# Substitutions in a nanobody against a MarR family regulator

The target is a MarR family transcriptional regulator from Flammeovirgaceae.

Target sequence: MEIEKLLFEVIDFISKSTKENKESVLSEDEFSKLTINQYYYLDLIDRLGKPTFTELAEVLQITKPSVSAIVNKLVDKGYIIKVQSEDDQRSYNLHVTDKGKTIIEAENKIYRAFALHIRNTLNENELTNFSIILEKILKNLPR

Starting nanobody, numbered sequentially: EVQLVESGGGLVQAGGSLRLSCVASGISISTDALAWYRQPPGNERDWVATIYRGYTYYADSVKGRFTVSRDNAKNTLYLQMNSLEPEDTATYYCWDYDLNIWGQGTLVTVSS

A model of the two together, with the target as the first chain:
């Protein structure tokens, strides 16, 4: 079986499963509001804990104004709140709200289940090699 | 089958140090976002520190005193806690963000 066909089958499975899960957990309104890019930022903020704008910009390797534009949209939607940093009163830590965590969990459920399936299907050597291969591919992705 | 087990908690005097460990079994955590949280008595679980892709992030209350690190060869997450204060008294939990699994916790008590 060719690599292109294998990739299509995996991507198609994940895409359909993700859409079905979001529709079963989220209201139609919540489902239609969140773009892929907004989800990516929301997930990253939760993953880092309670990052500042500077820390988030560093991880993403983009400018602080670019980060601020997207974060402010997430704040407007009630997914993020800004809490003034004790270390620097001109800086804010970004906290994911309960509403934001609900959407992150709905999106991640399928990816986590698929990752667990991979980890249960592959032996330890196969999983190590697969991870190395994936990292190599990711390092060489075009922009 | 997949487990996170914390250890290293105990009773320590204010100003002292402890090192917490979180050992993962049944899975490699080398690429995961890993965090320490703590739950003070009678309070909610609060974020303490995160390690992700060689970056580390800390809550304001612990910056400069706590250091998060990992040893991929031992599949272990660490939290070095220095200059401990009574307010650091809590049950400390490790969390693997990518798997959404928590350890059972280790109690740290800081006496004045």
């Amino acid at each position: 079986m060719e690599i292109e066909k294998l990739l299509f089958e995996v991507i198609d499975f994940i895409s359909k499963s993700t859409k079905e899960n979001k529709e079963s957990v989220l209201s139609e309104d919540e489902f239609s509001k969140l773009t892929i890019n907004q989800y990516y930022y929301l997930d990253l903020i939760d993953r880092l804990g309670k990052p500042t704008f500077t820390e988030l910009a560093e991880v993403l390797q983009i400018t602080k104004p670019s980060v601020s534009a997207i974060v402010n949209k997430l704040v407007d939607k009630g997914y993020i709140i800004k809490v003034q940093s004790e270390d620097d009163q001109r800086s804010y830590n970004l906290h994911v709200t309960d509403k934001g965590k609900t959407i992150i969990e709905a999106e991640n459920k399928i990816y986590r289940a698929f990752a667990l399936h991979i980890r249960n299907t592959l032996n330890e050597n196969e999983l190590t090699n697969f991870s190395i291969i994936l990292e190599k591919i990711l390092k060489n992705l075009p922009r | 089958e997949v487990q996170l087990v914390e250890s290293g908690g105990g009773l320590v005097q204010a100003g002292g140090s402890l090192r917490l460990s979180c050992v993962a079994s049944g899975i490699s955590i080398s690429t995961d976002a890993l965090a320490w949280y703590r739950q003070p008595p009678g309070n909610e679980r609060d974020w303490v520190a995160t390690i992700y892709r060689g970056y580390t992030y800390y809550a304001d209350s612990v910056k400069g005193r706590f250091t998060v690190s990992r040893d991929n060869a031992k599949n272990t997450l660490y939290l070095q806690m220095n200059s401990l204060e009574p307010e650091d008294t809590a049950t400390y939990y490790c969390w693997d963000y990518d798997l959404n699994i928590w350890g059972q916790g280790t109690l740290v008590t800081v006496s004045s």

All structures here are computer models, and every effect on binding is predicted from their interfaces rather than measured.

## 1. Position 31

With phenylalanine in place of Thr31 in the nanobody's CDR1, predicted affinity falls sharply. The threonine only grazes target Glu135, and the variant cannot be docked reliably. A bulky ring may not fit here, but so marginal a contact explains little. The starting nanobody remains the working design.

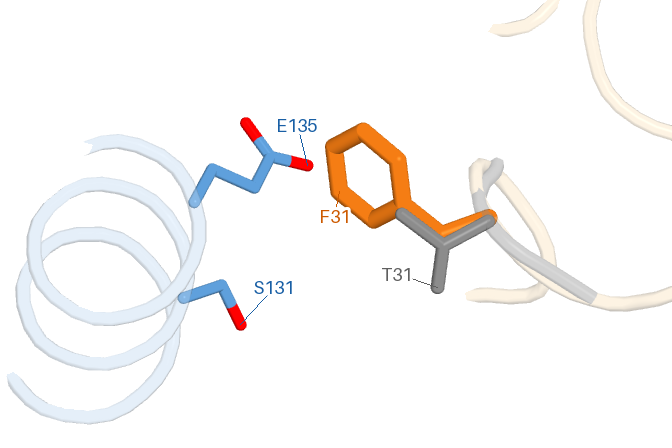
Phenylalanine (orange) in place of Thr31 (gray), overlaid on the earlier pose, with target Ser131 and Glu135 (blue). In every panel, a dashed line is a polar contact in that particular model; the text follows the consensus of the predictions, so the two can differ.

## 2. Position 33

Threonine in place of Ala33 in CDR1 is predicted to improve binding. Alanine simply rests against target Arg47, while threonine keeps that contact and adds a hydrogen bond. Nanobody Tyr52 also gains contact with target Leu44. A small hydroxyl-bearing side chain seems well matched to the arginine, and Thr33 joins the working design.

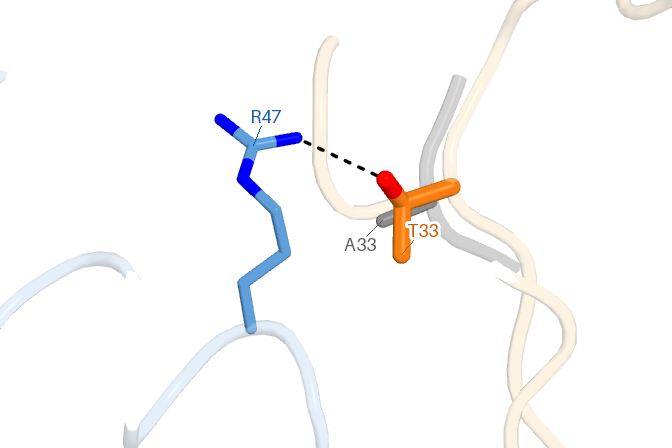
Threonine in place of Ala33, beside target Arg47.

## 3. Positions 50 and 97

This variant has valine in place of Thr50 (CDR2) and aspartate in place of Tyr97 (CDR3), and its predicted affinity is much lower. No dependable binding arrangement emerges.

In the working design, Thr50 touches target Leu48 and hydrogen-bonds to its backbone. Tyr97 lies against target Asp43, Asp46 and Arg47, hydrogen-bonding to Asp43. Valine lacks a hydroxyl, and aspartate would bring negative charge to an acidic patch. Either could be responsible, and neither is kept.

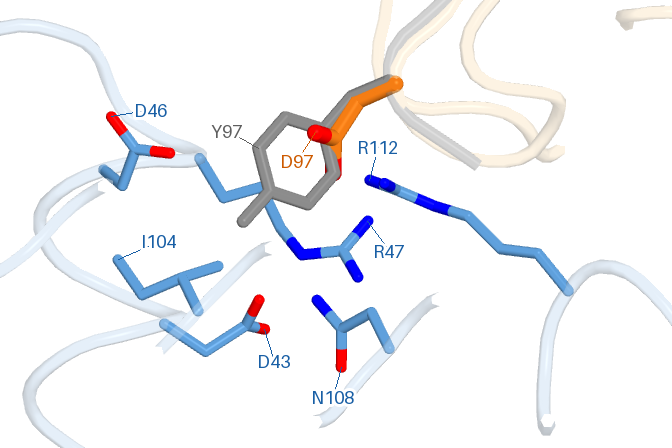
Aspartate in place of Tyr97, overlaid on the earlier pose near target Asp43, Asp46 and Arg47.

## 4. Positions 50 and 52

Glutamine in place of Thr50, together with aspartate in place of Tyr52, is predicted to impair binding severely. The model finds no convincing placement for this CDR2 variant. Tyr52 normally covers target Leu44, Arg47 and Leu48, a largely nonpolar surface that a short, charged side chain probably suits poorly. Glutamine may also be too long to reproduce threonine's bond to the Leu48 backbone. Both are set aside.

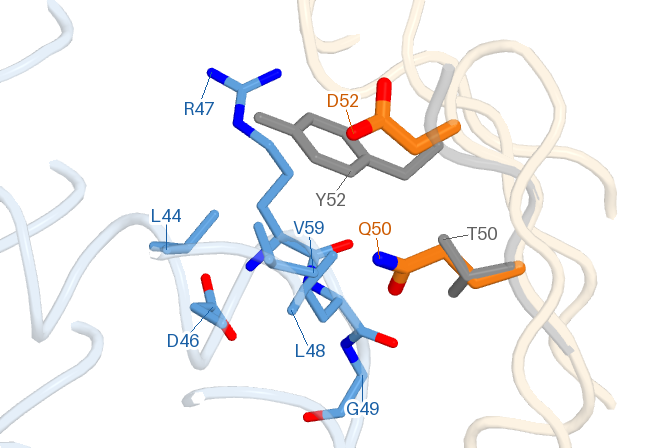
Glutamine in place of Thr50 and aspartate in place of Tyr52, overlaid on the earlier pose near target Leu44, Arg47 and Leu48.

## 5. Position 33

Predicted affinity drops steeply with glutamine in place of Thr33. Glutamine can form hydrogen bonds too, yet the variant has no reliable pose. Since alanine and threonine both fit against target Arg47, the likely problem is length. Thr33 stays.

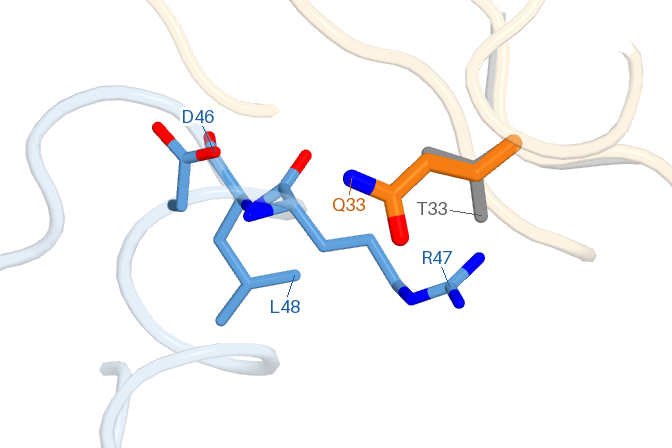
Glutamine in place of Thr33, overlaid on the earlier pose near target Asp46, Arg47 and Leu48.

## 6. Position 57

Tryptophan in place of Tyr57 in CDR2 gives a far lower predicted affinity. Tyrosine sits against target Leu48 and Glu55, whereas the tryptophan variant cannot be placed with confidence. Its double ring may be too broad for that space, and it is discarded.

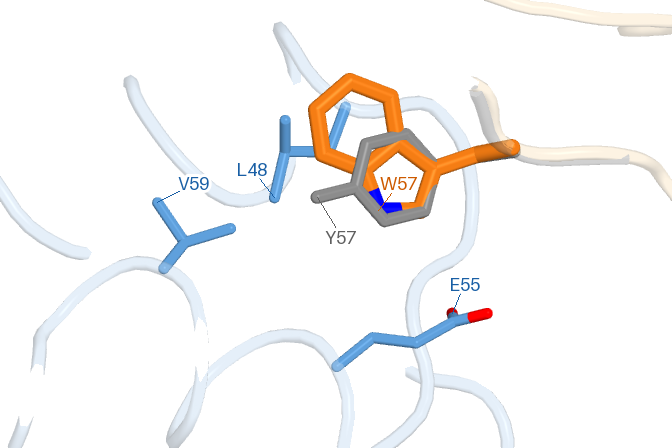
Tryptophan in place of Tyr57, overlaid on the earlier pose near target Leu48, Glu55 and Val59.

## 7. Position 57

With lysine in place of Tyr57, predicted affinity is lower. Lysine forms a salt bridge with target Glu55 and touches Gly49, Lys50 and Pro51, but gives up Leu48.

Nanobody Tyr55 picks up contacts with target Leu48 and Glu55. Meanwhile, Thr50 loses its bond to the Leu48 backbone, Tyr52 leaves target Leu44, and Trp47 leaves target Lys50. The new charge pair apparently cannot repay the lost ring and this rearrangement, so the working design is unchanged.

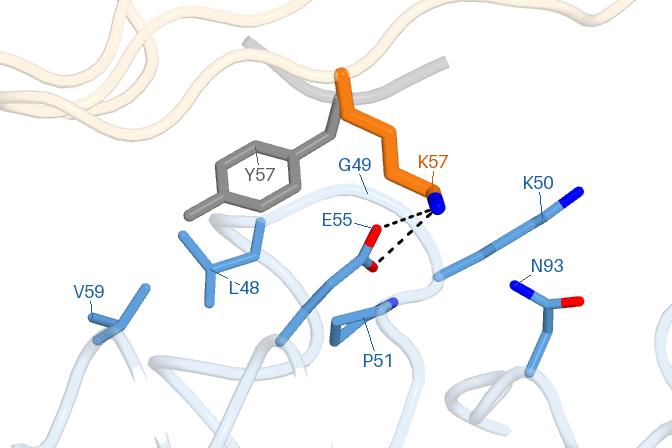
Lysine in place of Tyr57, with target Leu48, Gly49, Lys50, Pro51 and Glu55.

## 8. Positions 27 and 97

Combining aspartate in place of Ile27 (CDR1) with leucine in place of Tyr97 is predicted to impair binding greatly. Ile27 leans on target Arg119. Aspartate could in principle pair with that arginine, but no credible complex results. Leucine, for its part, lacks the ring and hydroxyl that tyrosine presents to the helix carrying target Asp43. The effects cannot be separated, and neither substitution is retained.

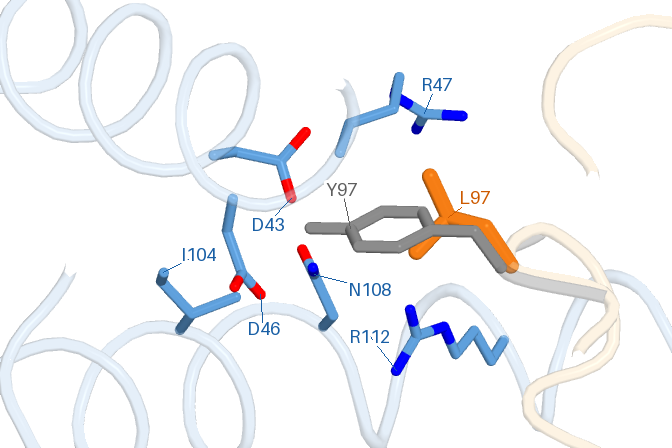
Leucine in place of Tyr97, overlaid on the earlier pose near target Asp43, Asp46 and Arg47.

## 9. Positions 52 and 98

Predicted affinity falls a long way with aspartate in place of Tyr52 and tyrosine in place of Asp98 (CDR3). The variant's position on the target is uncertain. Both original residues engage target Arg47, Tyr52 by lying against it and Asp98 through a salt bridge. Exchanging ring and charge evidently does not preserve that arrangement, and the pair is dropped.

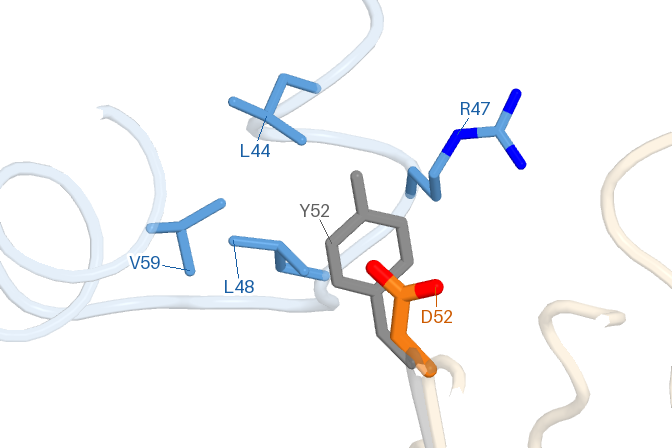
Aspartate in place of Tyr52, overlaid on the earlier pose near target Leu44, Arg47 and Leu48.

## 10. Position 50

Tryptophan in place of Thr50 makes predicted affinity much lower, leaving no trustworthy pose. Made alone, this substitution shows that position 50 is sensitive in its own right. Threonine comes close enough to bond to the backbone of target Leu48, where a large ring probably has no room. Thr50 is retained.

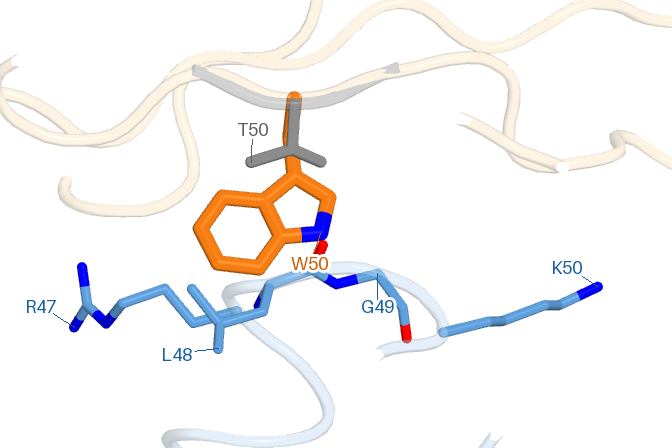
Tryptophan in place of Thr50, overlaid on the earlier pose near target Arg47, Leu48, Gly49 and Lys50.

## 11. Positions 52 and 98

Asparagine in place of Tyr52 and methionine in place of Asp98 are together predicted to impair binding heavily. The model settles on no clear complex. Asparagine offers little cover for target Leu44 and Leu48, and uncharged methionine cannot form a salt bridge with Arg47. Either loss could account for the result, and both original residues stay.

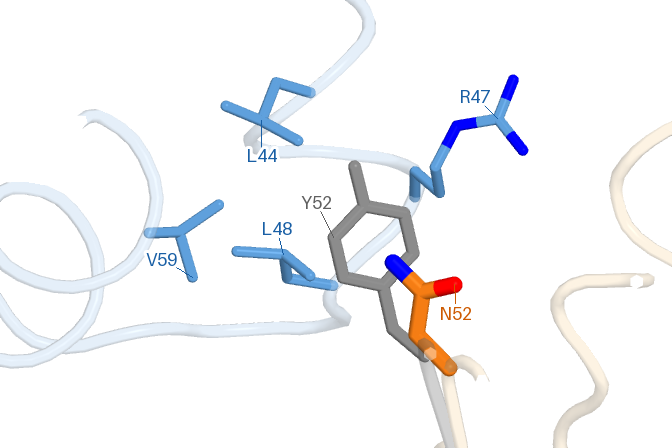
Asparagine in place of Tyr52, overlaid on the earlier pose near target Leu44, Arg47 and Leu48.

## 12. Positions 97 and 99

With phenylalanine in place of Tyr97 and methionine in place of Leu99, both in CDR3, predicted affinity falls. Phenylalanine still lies against target Asp43, Asp46 and Arg47 and keeps a backbone hydrogen bond to Arg112, but the hydrogen bonds to Asp43 disappear. Methionine preserves leucine's contact with target Arg119 and also reaches Leu116.

Elsewhere, nanobody Trp47 gains contact with target Leu48 while Thr50 loses its bond there. The missing tyrosine hydroxyl is a plausible cause, though it is not isolated. Neither substitution is kept.

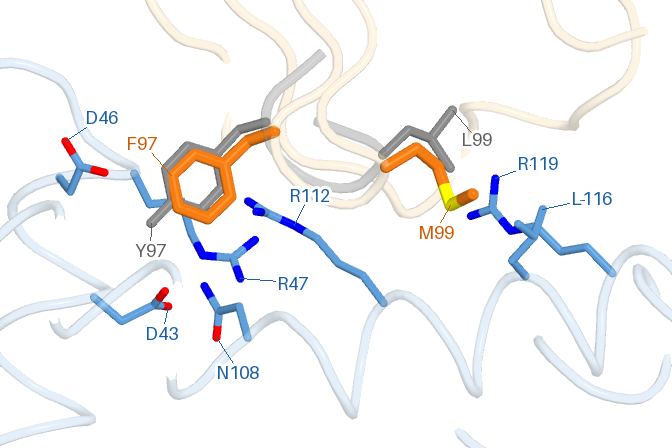
Phenylalanine in place of Tyr97 and methionine in place of Leu99, with target Asp43, Arg47, Leu116 and Arg119.

## 13. Positions 57 and 100

Phenylalanine in place of Tyr57, paired with glycine in place of Asn100 (CDR3), gives a higher predicted affinity. Phenylalanine keeps the contacts with target Leu48 and Glu55 and adds Val59, so a ring without a hydroxyl may settle better against these nonpolar side chains. Asparagine rests on target Arg112, which glycine merely brushes. This comparison cannot divide the credit, and both substitutions enter the working design.

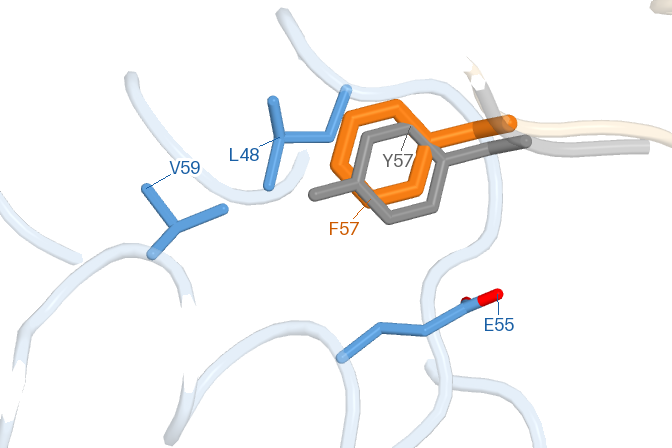
Phenylalanine in place of Tyr57, with target Leu48, Glu55 and Val59.

## 14. Positions 29 and 97

Predicted affinity is lower with arginine in place of Ile29 (CDR1) and phenylalanine in place of Tyr97. Position 29 is peripheral, skimming target Arg119 before and Leu127 after. However, nanobody Ile27, Ser28 and Asp32 all lose their hold on Arg119, including Asp32's salt bridge, perhaps because the added positive charge is unwelcome nearby.

Phe97 keeps its contacts with target Arg47 and Arg112 but loses Asp43 and Asp46, both hydrogen-bond partners of the tyrosine. A new bond from nanobody Thr50 to the target's Arg47 backbone apparently does not compensate. The pair is not adopted.

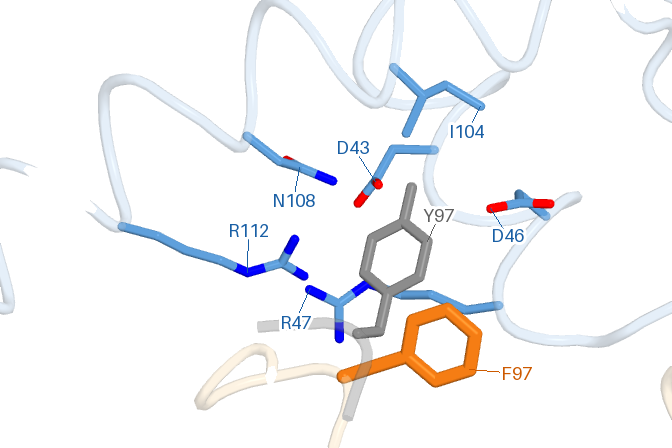
Phenylalanine in place of Tyr97, with target Asp43, Asp46, Arg47 and Arg112.

## 15. Position 57

Restoring tyrosine in place of Phe57 is predicted to impair binding. The ring still meets target Leu48 and Glu55 but no longer Val59. Nanobody Thr50 shifts its bond from the target's Leu48 backbone to that of Arg47, Tyr52 loses target Arg47, and framework Asp46 loses a salt bridge with target Lys50. Tyr97 gains a bond to the backbone of target Asp46.

Because Gly100 is present on both sides of this comparison, phenylalanine earns credit of its own and stays.

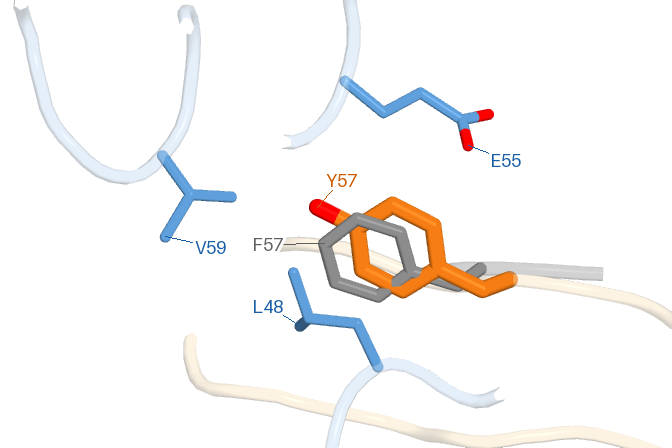
Tyrosine in place of Phe57, with target Leu48, Glu55 and Val59.

## 16. Position 33

Predicted affinity falls when alanine returns in place of Thr33. Alanine touches target Arg47 without the hydrogen bond, and the neighboring contacts shift much as in variant 15. Nanobody Arg53 gains a salt bridge with target Glu135, seemingly too little to offset this. The reversal supports the value of threonine's hydroxyl, and Thr33 remains.

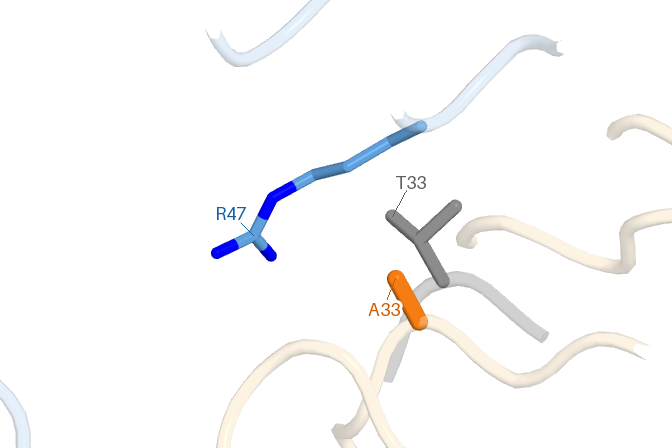
Alanine in place of Thr33, beside target Arg47.

## 17. Position 50

Tyrosine in place of Thr50 brings a large fall in predicted affinity, with no well-defined pose. Tyrosine has a hydroxyl, but carries it beyond a bulky ring, probably too far out to reproduce the bond to the backbone of target Leu48. Thr50 stays.

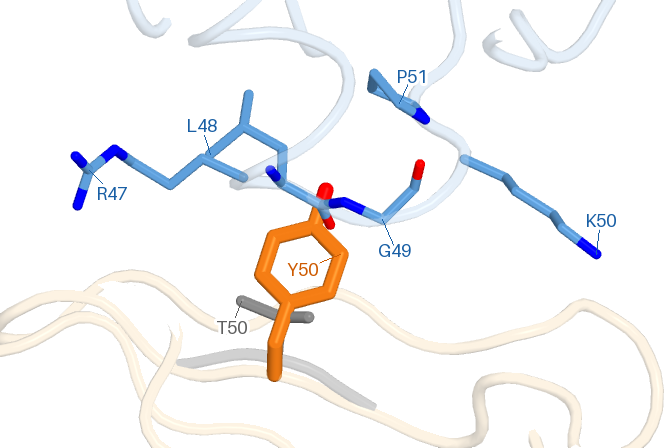
Tyrosine in place of Thr50, overlaid on the earlier pose near target Arg47, Leu48, Gly49 and Lys50.

## What the target wants from a binder

The best design is variant 13, with threonine in place of Ala33, phenylalanine in place of Tyr57 and glycine in place of Asn100. Its predicted affinity is far higher than the starting nanobody's, although confidence in its modelled interface is only moderate.

Final sequence: EVQLVESGGGLVQAGGSLRLSCVASGISISTDTLAWYRQPPGNERDWVATIYRGYTFYADSVKGRFTVSRDNAKNTLYLQMNSLEPEDTATYYCWDYDLGIWGQGTLVTVSS

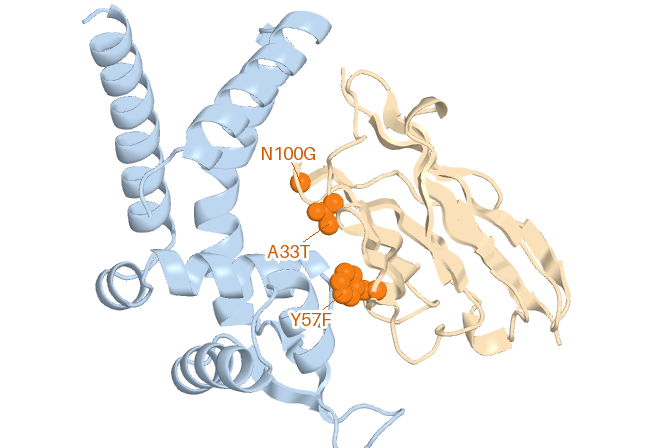
The final complex, with the target pale blue, the nanobody pale orange and side chains that differ from the start as orange spheres.

The predictions favor a close fit around target Arg47 and Leu48. Small hydroxyl-bearing threonines suit nanobody positions 33 and 50, bonding to Arg47 and the Leu48 backbone respectively. At 57, phenylalanine is the best residue tried against target Leu48, Glu55 and Val59.

They also favor keeping the nanobody's Tyr52 over the target's leucines, Tyr97 bonded to target Asp43 and Asp46, and Asp98 paired with target Arg47, though these were only changed alongside other residues. Gly100 is compatible with the improvement but has no demonstrated benefit of its own.

Toward the edges of the model, nanobody Ile27, Ser28 and Asp32 hold target Arg119, while framework Asp46 and Lys63 pair with target Lys50 and Asp87. Of these, only Ile27 was varied, and never alone.

The predictions argue against large rings at 31 and 50, a longer side chain at 33, and tryptophan or lysine at 57. Hydroxyls are best judged site by site: the models favor one at 33 and probably at 97, but prefer the bare ring at 57.